Biochemist: The target is an endonuclease from the TACK group of archaea, and the site is a patch of aromatic and aliphatic side chains bordered by charged ones. How does a small helical binder cover the greasy part while satisfying its polar rim?

Target: MVSEVVARRRNAFNVERRLVKLLSTNPENHVFRVPVSGVGEHFPDVFMVNNIEDRIVAFEVKVTSGKKVKIKGFQVSKLFRFLDAFKRYSKREAVLAVWFSSAQKWVFKRVDSLFSVDMVVTVEDESDWTPNVRLRGKA

Starting binder: MEEIFEEFKEAYEKGGDKKQRQIAKKFFEKFKDDKEKLEEYLDESLNSKDPLKLFFSVAVLEFYFSSR

Co-folded model of the target and the binder:
């Protein structure tokens, strides 16, 4: 019998891989899922490097079958700490990537600063960050 | 140091997450007592803008922070 905790962890891994696959459709993106460690509070779930745009993006990935998810400020603080190591990149972005599994929809929210109050992301929110995915498969 | 990175690169190409982590751990354990050499390598790797070297450096740093 799969416990609710094990099922949620398995779903999170699958969704992280889905994000990697989506972002990697642009060959200029180099996308990595950070391996799980015993103490993973220092690193993003996924990060992406695009040297053409001089850009590094750190993602916190969430999945829900519901219509909203709450994100605590400490979950994003690690993104800023991670990005501080990459000052050679002029564009350093922290992004919440939420997969709403019932709607089969991503919502991407850019995080510009730490916050002390929990953030709520809903399936009806518009993304304010757009994945750098090339849609030009028609050449 | 470059031989261990080449092992990591090979493991990455084969998609072996566990092996990648094991190789990053091996690198950290081999050099953890020579902090100057470790920091010099990691700084060079982070400045290289080579995506796989960046990923390797992140994996090694993960063990550094986990060991605190």
């Amino acid at each position: 019998m799969v416990s609710e905790v094990v099922a949620r962890r398995r779903n999170a891994f699958n969704v992280e891989r889905r994000l990697v696959k989506l972002l990697s459709t642009n060959p200029e993106n180099h996308v990595f899922r950070v391996p799980v460690s015993g103490v993973g509070e220092h690193f993003p779930d996924v990060f992406m490097v695009n040297n053409i745009e001089d850009r590094i993006v750190a993602f916190e990935v969430k999945v829900t079958s519901g219509k909203k998810v709450k994100i605590k400020g400490f979950q994003v603080s690690k993104l800023f700490r991670f990005l501080d190591a990459f000052k050679r990149y002029s564009k350093r972005e922290a992004v919440l990537a939420v997969w709403f599994s019932s709607a089969q929809k991503w919502v991407f929210k850019r995080v510009d600063s730490l916050f002390s109050v929990d953030m709520v992301v809903t399936v009806e929110d518009e993304s304010d960050w757009t994945p750098n995915v090339r849609l030009r498969g028609k050449a | 140091m470059e031989e261990i990175f080449e092992e990591f690169k090979e493991a990455y190409e084969k998609g072996g997450d566990k092996k990648q982590r094991q190789i990053a751990k091996k690198f950290f354990e081999k050099f953890k007592d020579d902090k100057e050499k470790l920091e010099e390598y990691l700084d060079e790797s982070l400045n290289s803008k080579d995506p796989l070297k960046l990923f390797f450096s992140v994996a090694v740093l993960e063990f550094y922070f986990s060991s605190r």

Structural biologist: The binder lays its fourth helix across the patch, with neighboring segments reaching the rim. All structures and binding changes here are computed by a model that judges predicted interfaces, and none is measured. Each mutant is compared with the parent, the best design so far.

Biochemist: What does binder Lys49 to Asn do?

Structural biologist: This loop lysine forms a salt bridge with target Asp54, hydrogen-bonds through its backbone to Asn51, and lies against Arg88 and Tyr89. The mutant ranks worse and cannot be placed reliably. Asparagine probably lacks the reach and charge to engage Asp54.

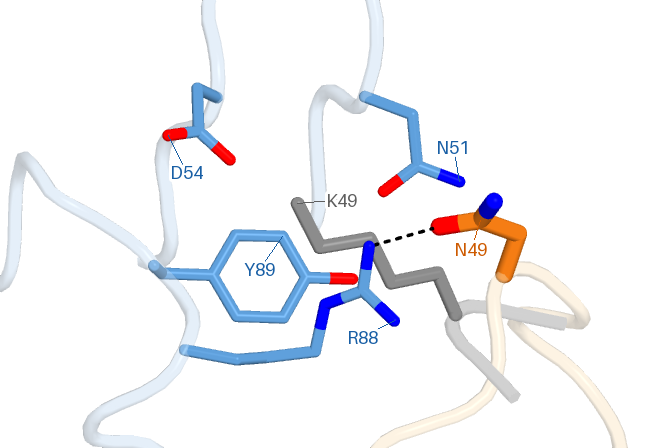
Binder Lys49 to Asn, old side chain gray and new one orange, with target Asn51, Asp54, Arg88 and Tyr89 in blue. These views use one predicted model apiece and draw its polar contacts as dashes; the text goes by what most predictions agree on, which may be fewer bonds.

Biochemist: And binder Phe55 to Tyr?

Structural biologist: Phe55, in helix 4, contacts target Phe32, Pro35 and Phe47. Predicted affinity is essentially unchanged, so the parent stays. Tyrosine gains a hydrogen bond to the target's Arg33 backbone but loses Pro35, perhaps an even trade.

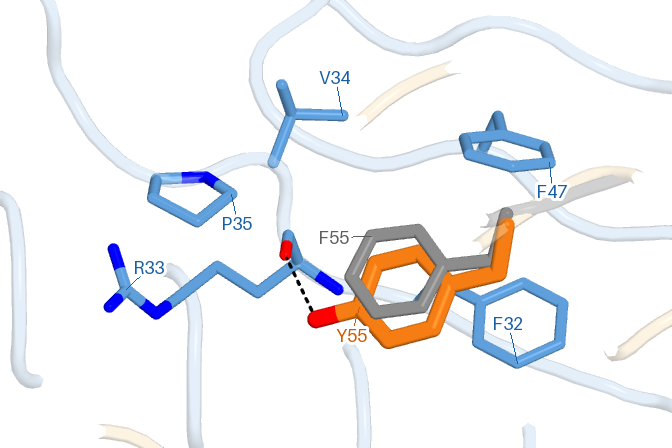
Binder Phe55 to Tyr, with target Phe32, Arg33, Pro35 and Phe47.

Biochemist: What about binder Leu46 to Met, in helix 3?

Structural biologist: The leucine rests on target Phe86. The calculation disfavors the substitution. Methionine touches Ala85 as well, but binder Lys49 loses its packing against target Tyr89, which may outweigh that gain.

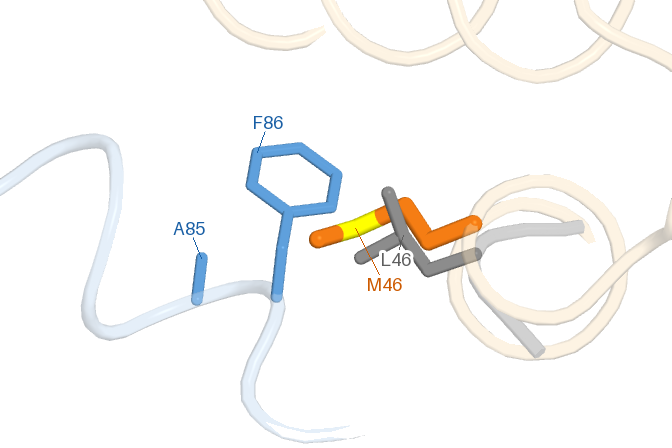
Binder Leu46 to Met, with target Ala85 and Phe86.

Biochemist: Suppose binder Leu54 goes to Val.

Structural biologist: Leu54, in helix 4, sits among target Val49, Phe86 and Tyr89. Predicted affinity decreases, and the pose becomes uncertain. Valine is likely too short to fill this hydrophobic pocket.

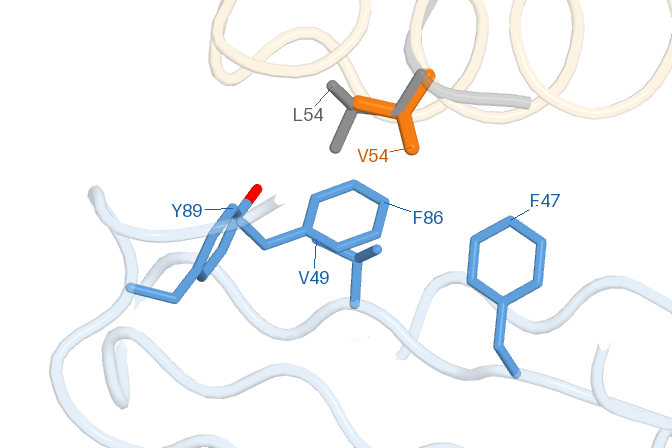
Binder Leu54 to Val, with target Phe47, Val49, Phe86 and Tyr89.

Biochemist: And Leu54 to Met?

Structural biologist: Starting from the same leucine contacts, the modelled interface improves, and this becomes the parent. Methionine keeps those partners, while binder Pro51 gains target Val49 and binder Asn47 makes a backbone hydrogen bond to Arg88. A longer, flexible chain may let the neighbors settle more closely.

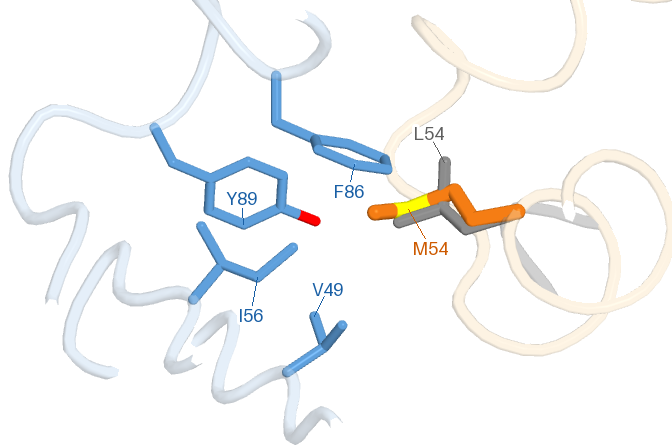
Binder Leu54 to Met, with target Val49, Ile56, Phe86 and Tyr89.

Biochemist: How does binder Leu52 to Met fare?

Structural biologist: This helix 4 leucine only grazes target Phe32. The mutant ranks about level and is not kept. Methionine is equally peripheral, which probably explains it, although binder Tyr12 picks up a hydrogen bond to the target's Val31 backbone.

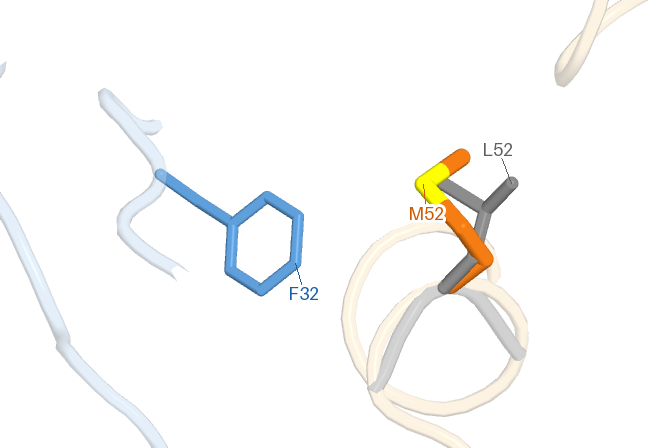
Binder Leu52 to Met, with target Phe32.

Biochemist: What happens with binder Leu46 to Gly?

Structural biologist: That removes the side chain lying on target Phe86, and the modelled interface deteriorates. Glycine's backbone bonds to target Arg88, but binder Lys49 and Glu62 lose hydrogen bonds to the backbones of target Arg88 and Ser37, respectively. Taken with the methionine result, leucine's shape seems to support the surrounding contacts.

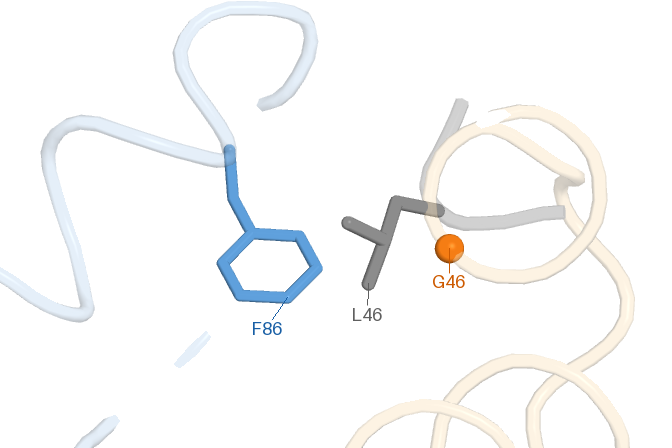
Binder Leu46 to Gly, with target Phe86.

Biochemist: Take binder Lys49 to Gln together with Pro51 to Glu.

Structural biologist: Lys49 holds target Asp54, Asn51, Arg88 and Tyr89, while Pro51, at the start of helix 4, nestles against His30, Phe32 and Val49. The mutant ranks far worse, with no trustworthy pose. Losing the lysine's charge and putting a carboxylate on a nonpolar surface could both hurt, but their shares cannot be separated.

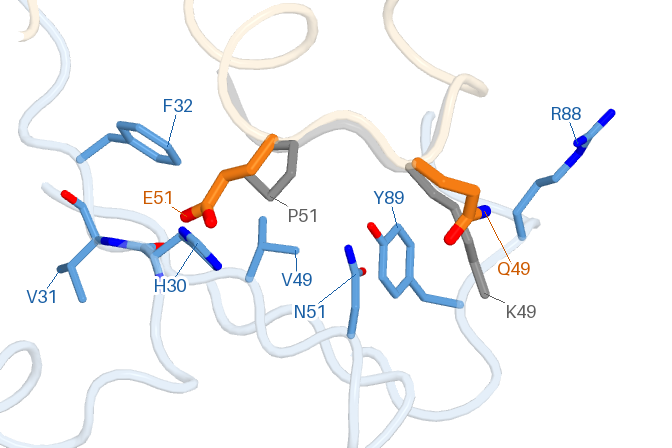
Binder Lys49 to Gln and Pro51 to Glu, laid onto the parent's pose, with target His30, Phe32, Val49, Arg88 and Tyr89.

Biochemist: What about binder Ser45 to Leu?

Structural biologist: Ser45, in helix 3, has no persistent contact with the target. Predicted affinity increases, and Leu45 joins Met54 in the parent. Leucine has no lasting contact either, so the interface does not explain this. It might stabilize the binder's own helix.

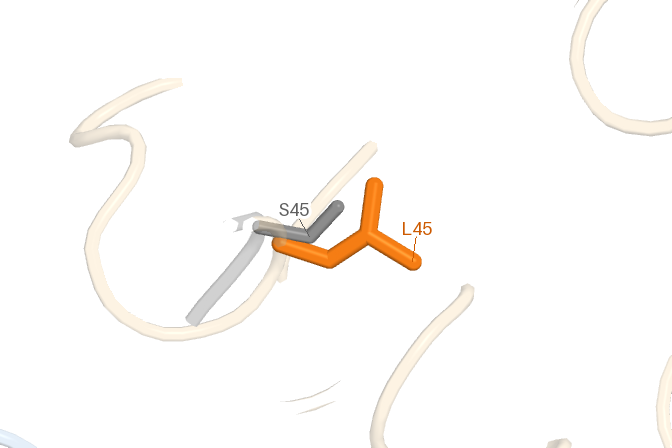
Binder Ser45 to Leu, with no target residue near enough to draw.

Biochemist: And binder Lys49 to Met?

Structural biologist: The lysine pairs with target Asp54 and touches Asn51, Arg88 and Tyr89. This mutant ranks worse. Methionine retains the Asn51 bond and Arg88 packing, but loses the salt bridge, the bond to Arg88's backbone and the Tyr89 contact. Similar length apparently cannot replace the charged tip.

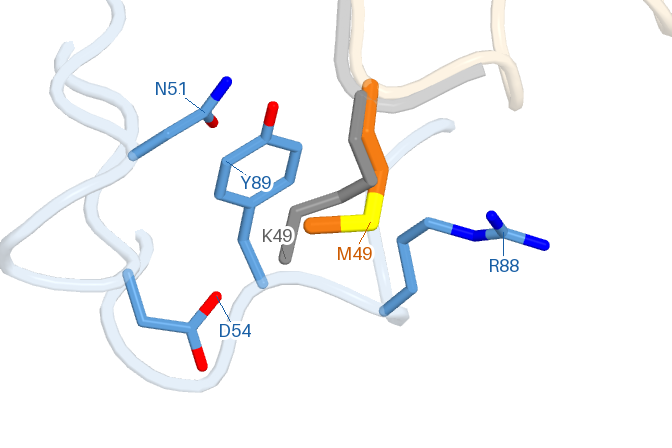
Binder Lys49 to Met, with target Asn51, Asp54, Arg88 and Tyr89.

Biochemist: How about binder Lys49 to Tyr with Phe65 to Ala?

Structural biologist: Lys49 has those same partners, and Phe65, late in helix 4, covers target His42 and Phe43. The pair is disfavored by the calculation. Tyrosine preserves the lysine's contacts except the salt bridge, and alanine keeps only His42. Either loss could be responsible, and a new bond from binder Ser66 to target Ser37 evidently does not compensate.

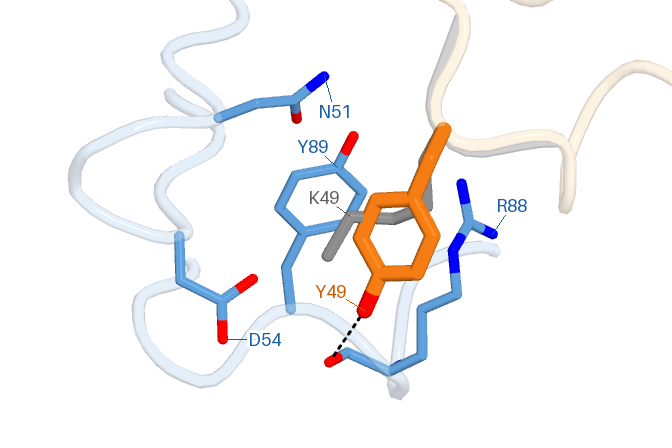
Binder Lys49 to Tyr, with target Asn51, Asp54, Arg88 and Tyr89.

Biochemist: And binder Lys49 to Phe with Pro51 to Trp?

Structural biologist: These replace the partner of target Asp54 and the small ring against His30, Phe32 and Val49. Predicted affinity decreases sharply, and no dependable pose emerges. Lost charge and added bulk are both plausible causes.

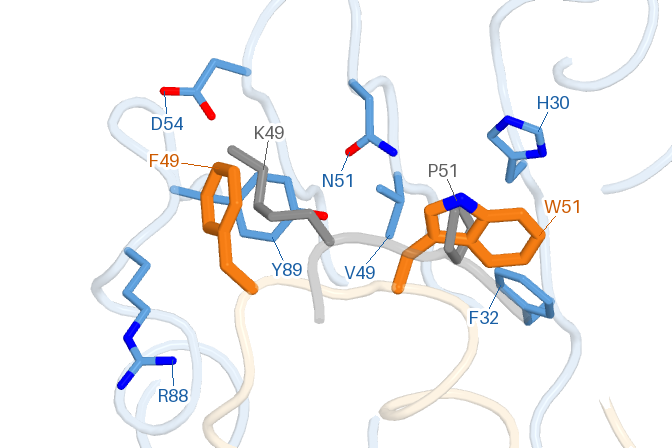
Binder Lys49 to Phe and Pro51 to Trp, with target His30, Phe32, Val49, Asp54 and Tyr89.

Biochemist: What does binder Pro51 to Tyr do alone?

Structural biologist: Proline again starts against target His30, Phe32 and Val49. The modelled interface deteriorates greatly, leaving the binder's placement unsettled. So changing this position is enough by itself. Proline's compact shape and its fit at a helix start may both matter.

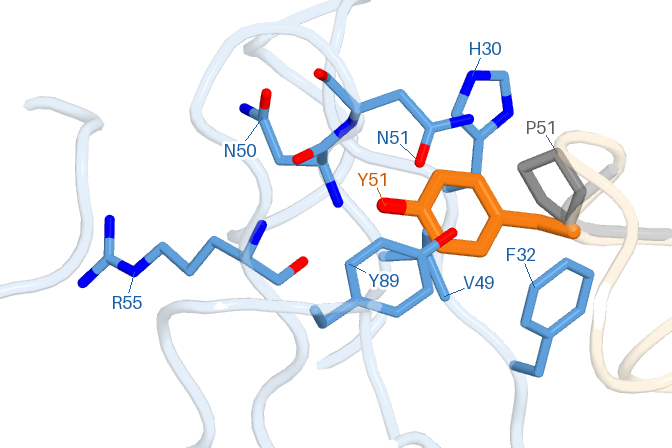
Binder Pro51 to Tyr, laid onto the parent's pose, with target His30, Phe32, Val49 and Tyr89.

Biochemist: And binder Met54 to Phe?

Structural biologist: Methionine occupies the pocket of target Val49, Phe86 and Tyr89. Phenylalanine ranks far worse and yields no convincing pose. The pocket seems to need more reach than valine offers, yet cannot accommodate a rigid ring.

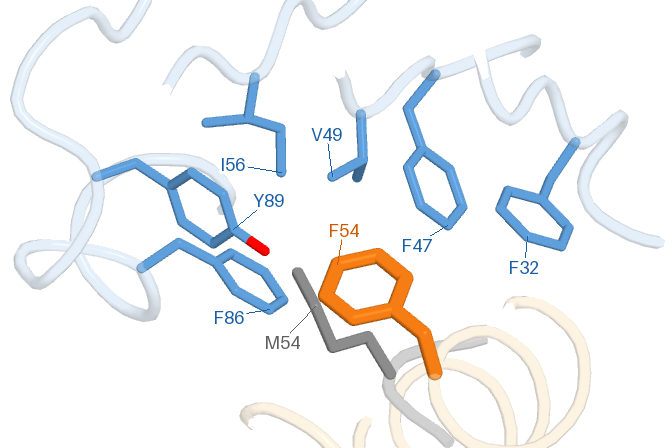
Binder Met54 to Phe, with target Phe47, Val49, Ile56, Phe86 and Tyr89.

Biochemist: What of binder Lys49 to Val?

Structural biologist: Lysine reaches along target Arg88 and Tyr89 to Asp54, with its backbone bonded to Asn51. The calculation strongly disfavors valine. Only the Asn51 bond survives, probably because a short, neutral branch supplies neither packing nor charge.

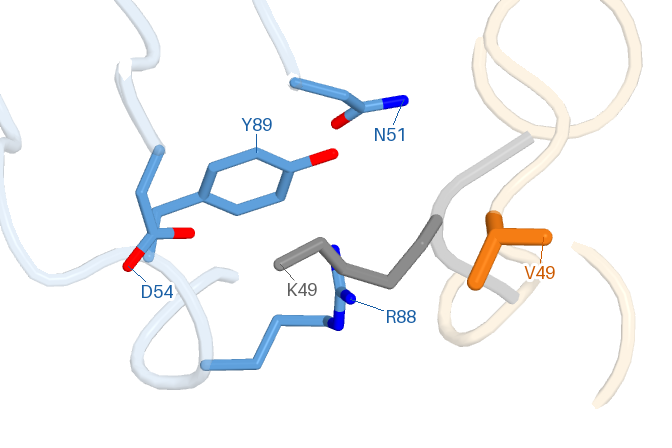
Binder Lys49 to Val, with target Asn51, Asp54, Arg88 and Tyr89.

Biochemist: How does binder Asp17 to Glu fare?

Structural biologist: In this parent, the helix 2 aspartate forms a salt bridge with target Arg33. The mutant ranks better and becomes the parent. Glutamate bridges both Arg17 and Arg33, as aspartate did in the starting design, and its extra length may make that easier. Binder Arg21 gains a bond to the target's Val36 backbone, and binder Glu62 and Phe63 add contacts with Ser37, though Lys49 loses its bond to Arg88's backbone.

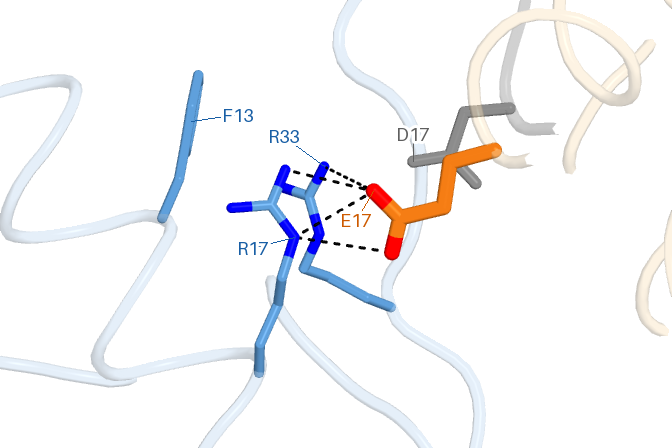
Binder Asp17 to Glu, with target Phe13, Arg17 and Arg33.

Biochemist: And binder Glu62 to Val with Ser66 to Glu?

Structural biologist: Both helix 4 residues hydrogen-bond to target Ser37, and Glu62 also leans on Phe43. The modelled interface improves, and both substitutions are kept. Val62 packs against Val36 and Phe43, while Glu66 bonds to Ser37 and joins binder Phe65 in touching Val39. Binder Arg21 shifts its backbone partner from Val36 to Pro35, and binder Phe55 and Phe63 lose Pro35 and Ser37, respectively. Placing a nonpolar group on the patch and the charge farther out may help, but neither substitution can be credited alone.

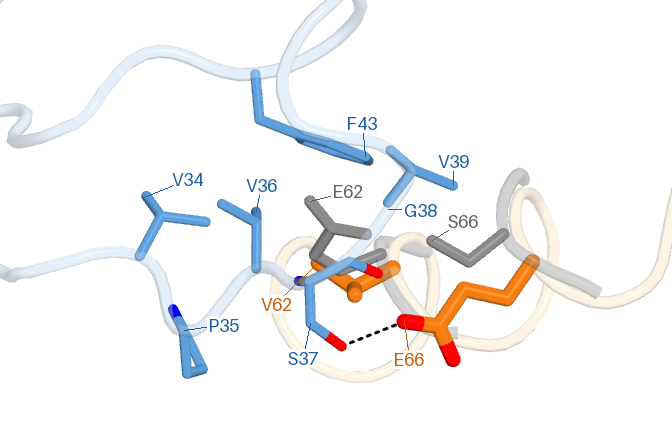
Binder Glu62 to Val and Ser66 to Glu, with target Pro35, Val36, Ser37, Val39 and Phe43.

Biochemist: Which design comes out best overall?

Structural biologist: The one carrying Glu17, Leu45, Met54, Val62 and Glu66. It ranks far better than the start, with a confidently predicted interface.

Final binder: MEEIFEEFKEAYEKGGEKKQRQIAKKFFEKFKDDKEKLEEYLDELLNSKDPLKMFFSVAVLVFYFESR

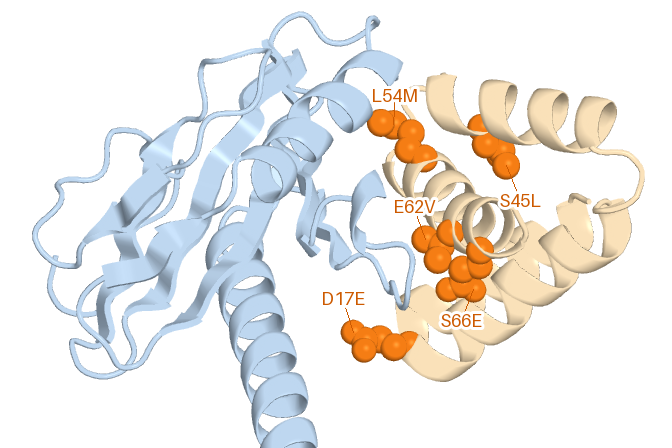
The final complex, target pale blue and binder pale orange, with side chains that differ from the start as orange spheres.

Biochemist: So what does this target want from a binder?

Structural biologist: The predictions favor a closely fitted hydrophobic center. That means flexible Met54 among target Val49, Phe86 and Tyr89, compact Pro51 against His30 and Phe32, Leu46 on Phe86, and an aromatic ring at binder position 55 against Phe32 and Phe47. Binder Tyr12, Val58, Leu61, Val62 and Phe65 extend the cover, though none is varied alone.

At the rim, they favor long, complementary side chains: binder Lys49 for target Asp54, Glu17 for Arg17 and Arg33, and, alongside Val62, Glu66 for Ser37. Leu45 is favored without a steady contact.

The calculation argues against neutral replacements for binder Lys49, bulky rings at 51 or 54, valine at 54, and methionine or glycine at 46. An extra hydrogen bond or contact is no guarantee of a predicted gain when existing ones are given up for it.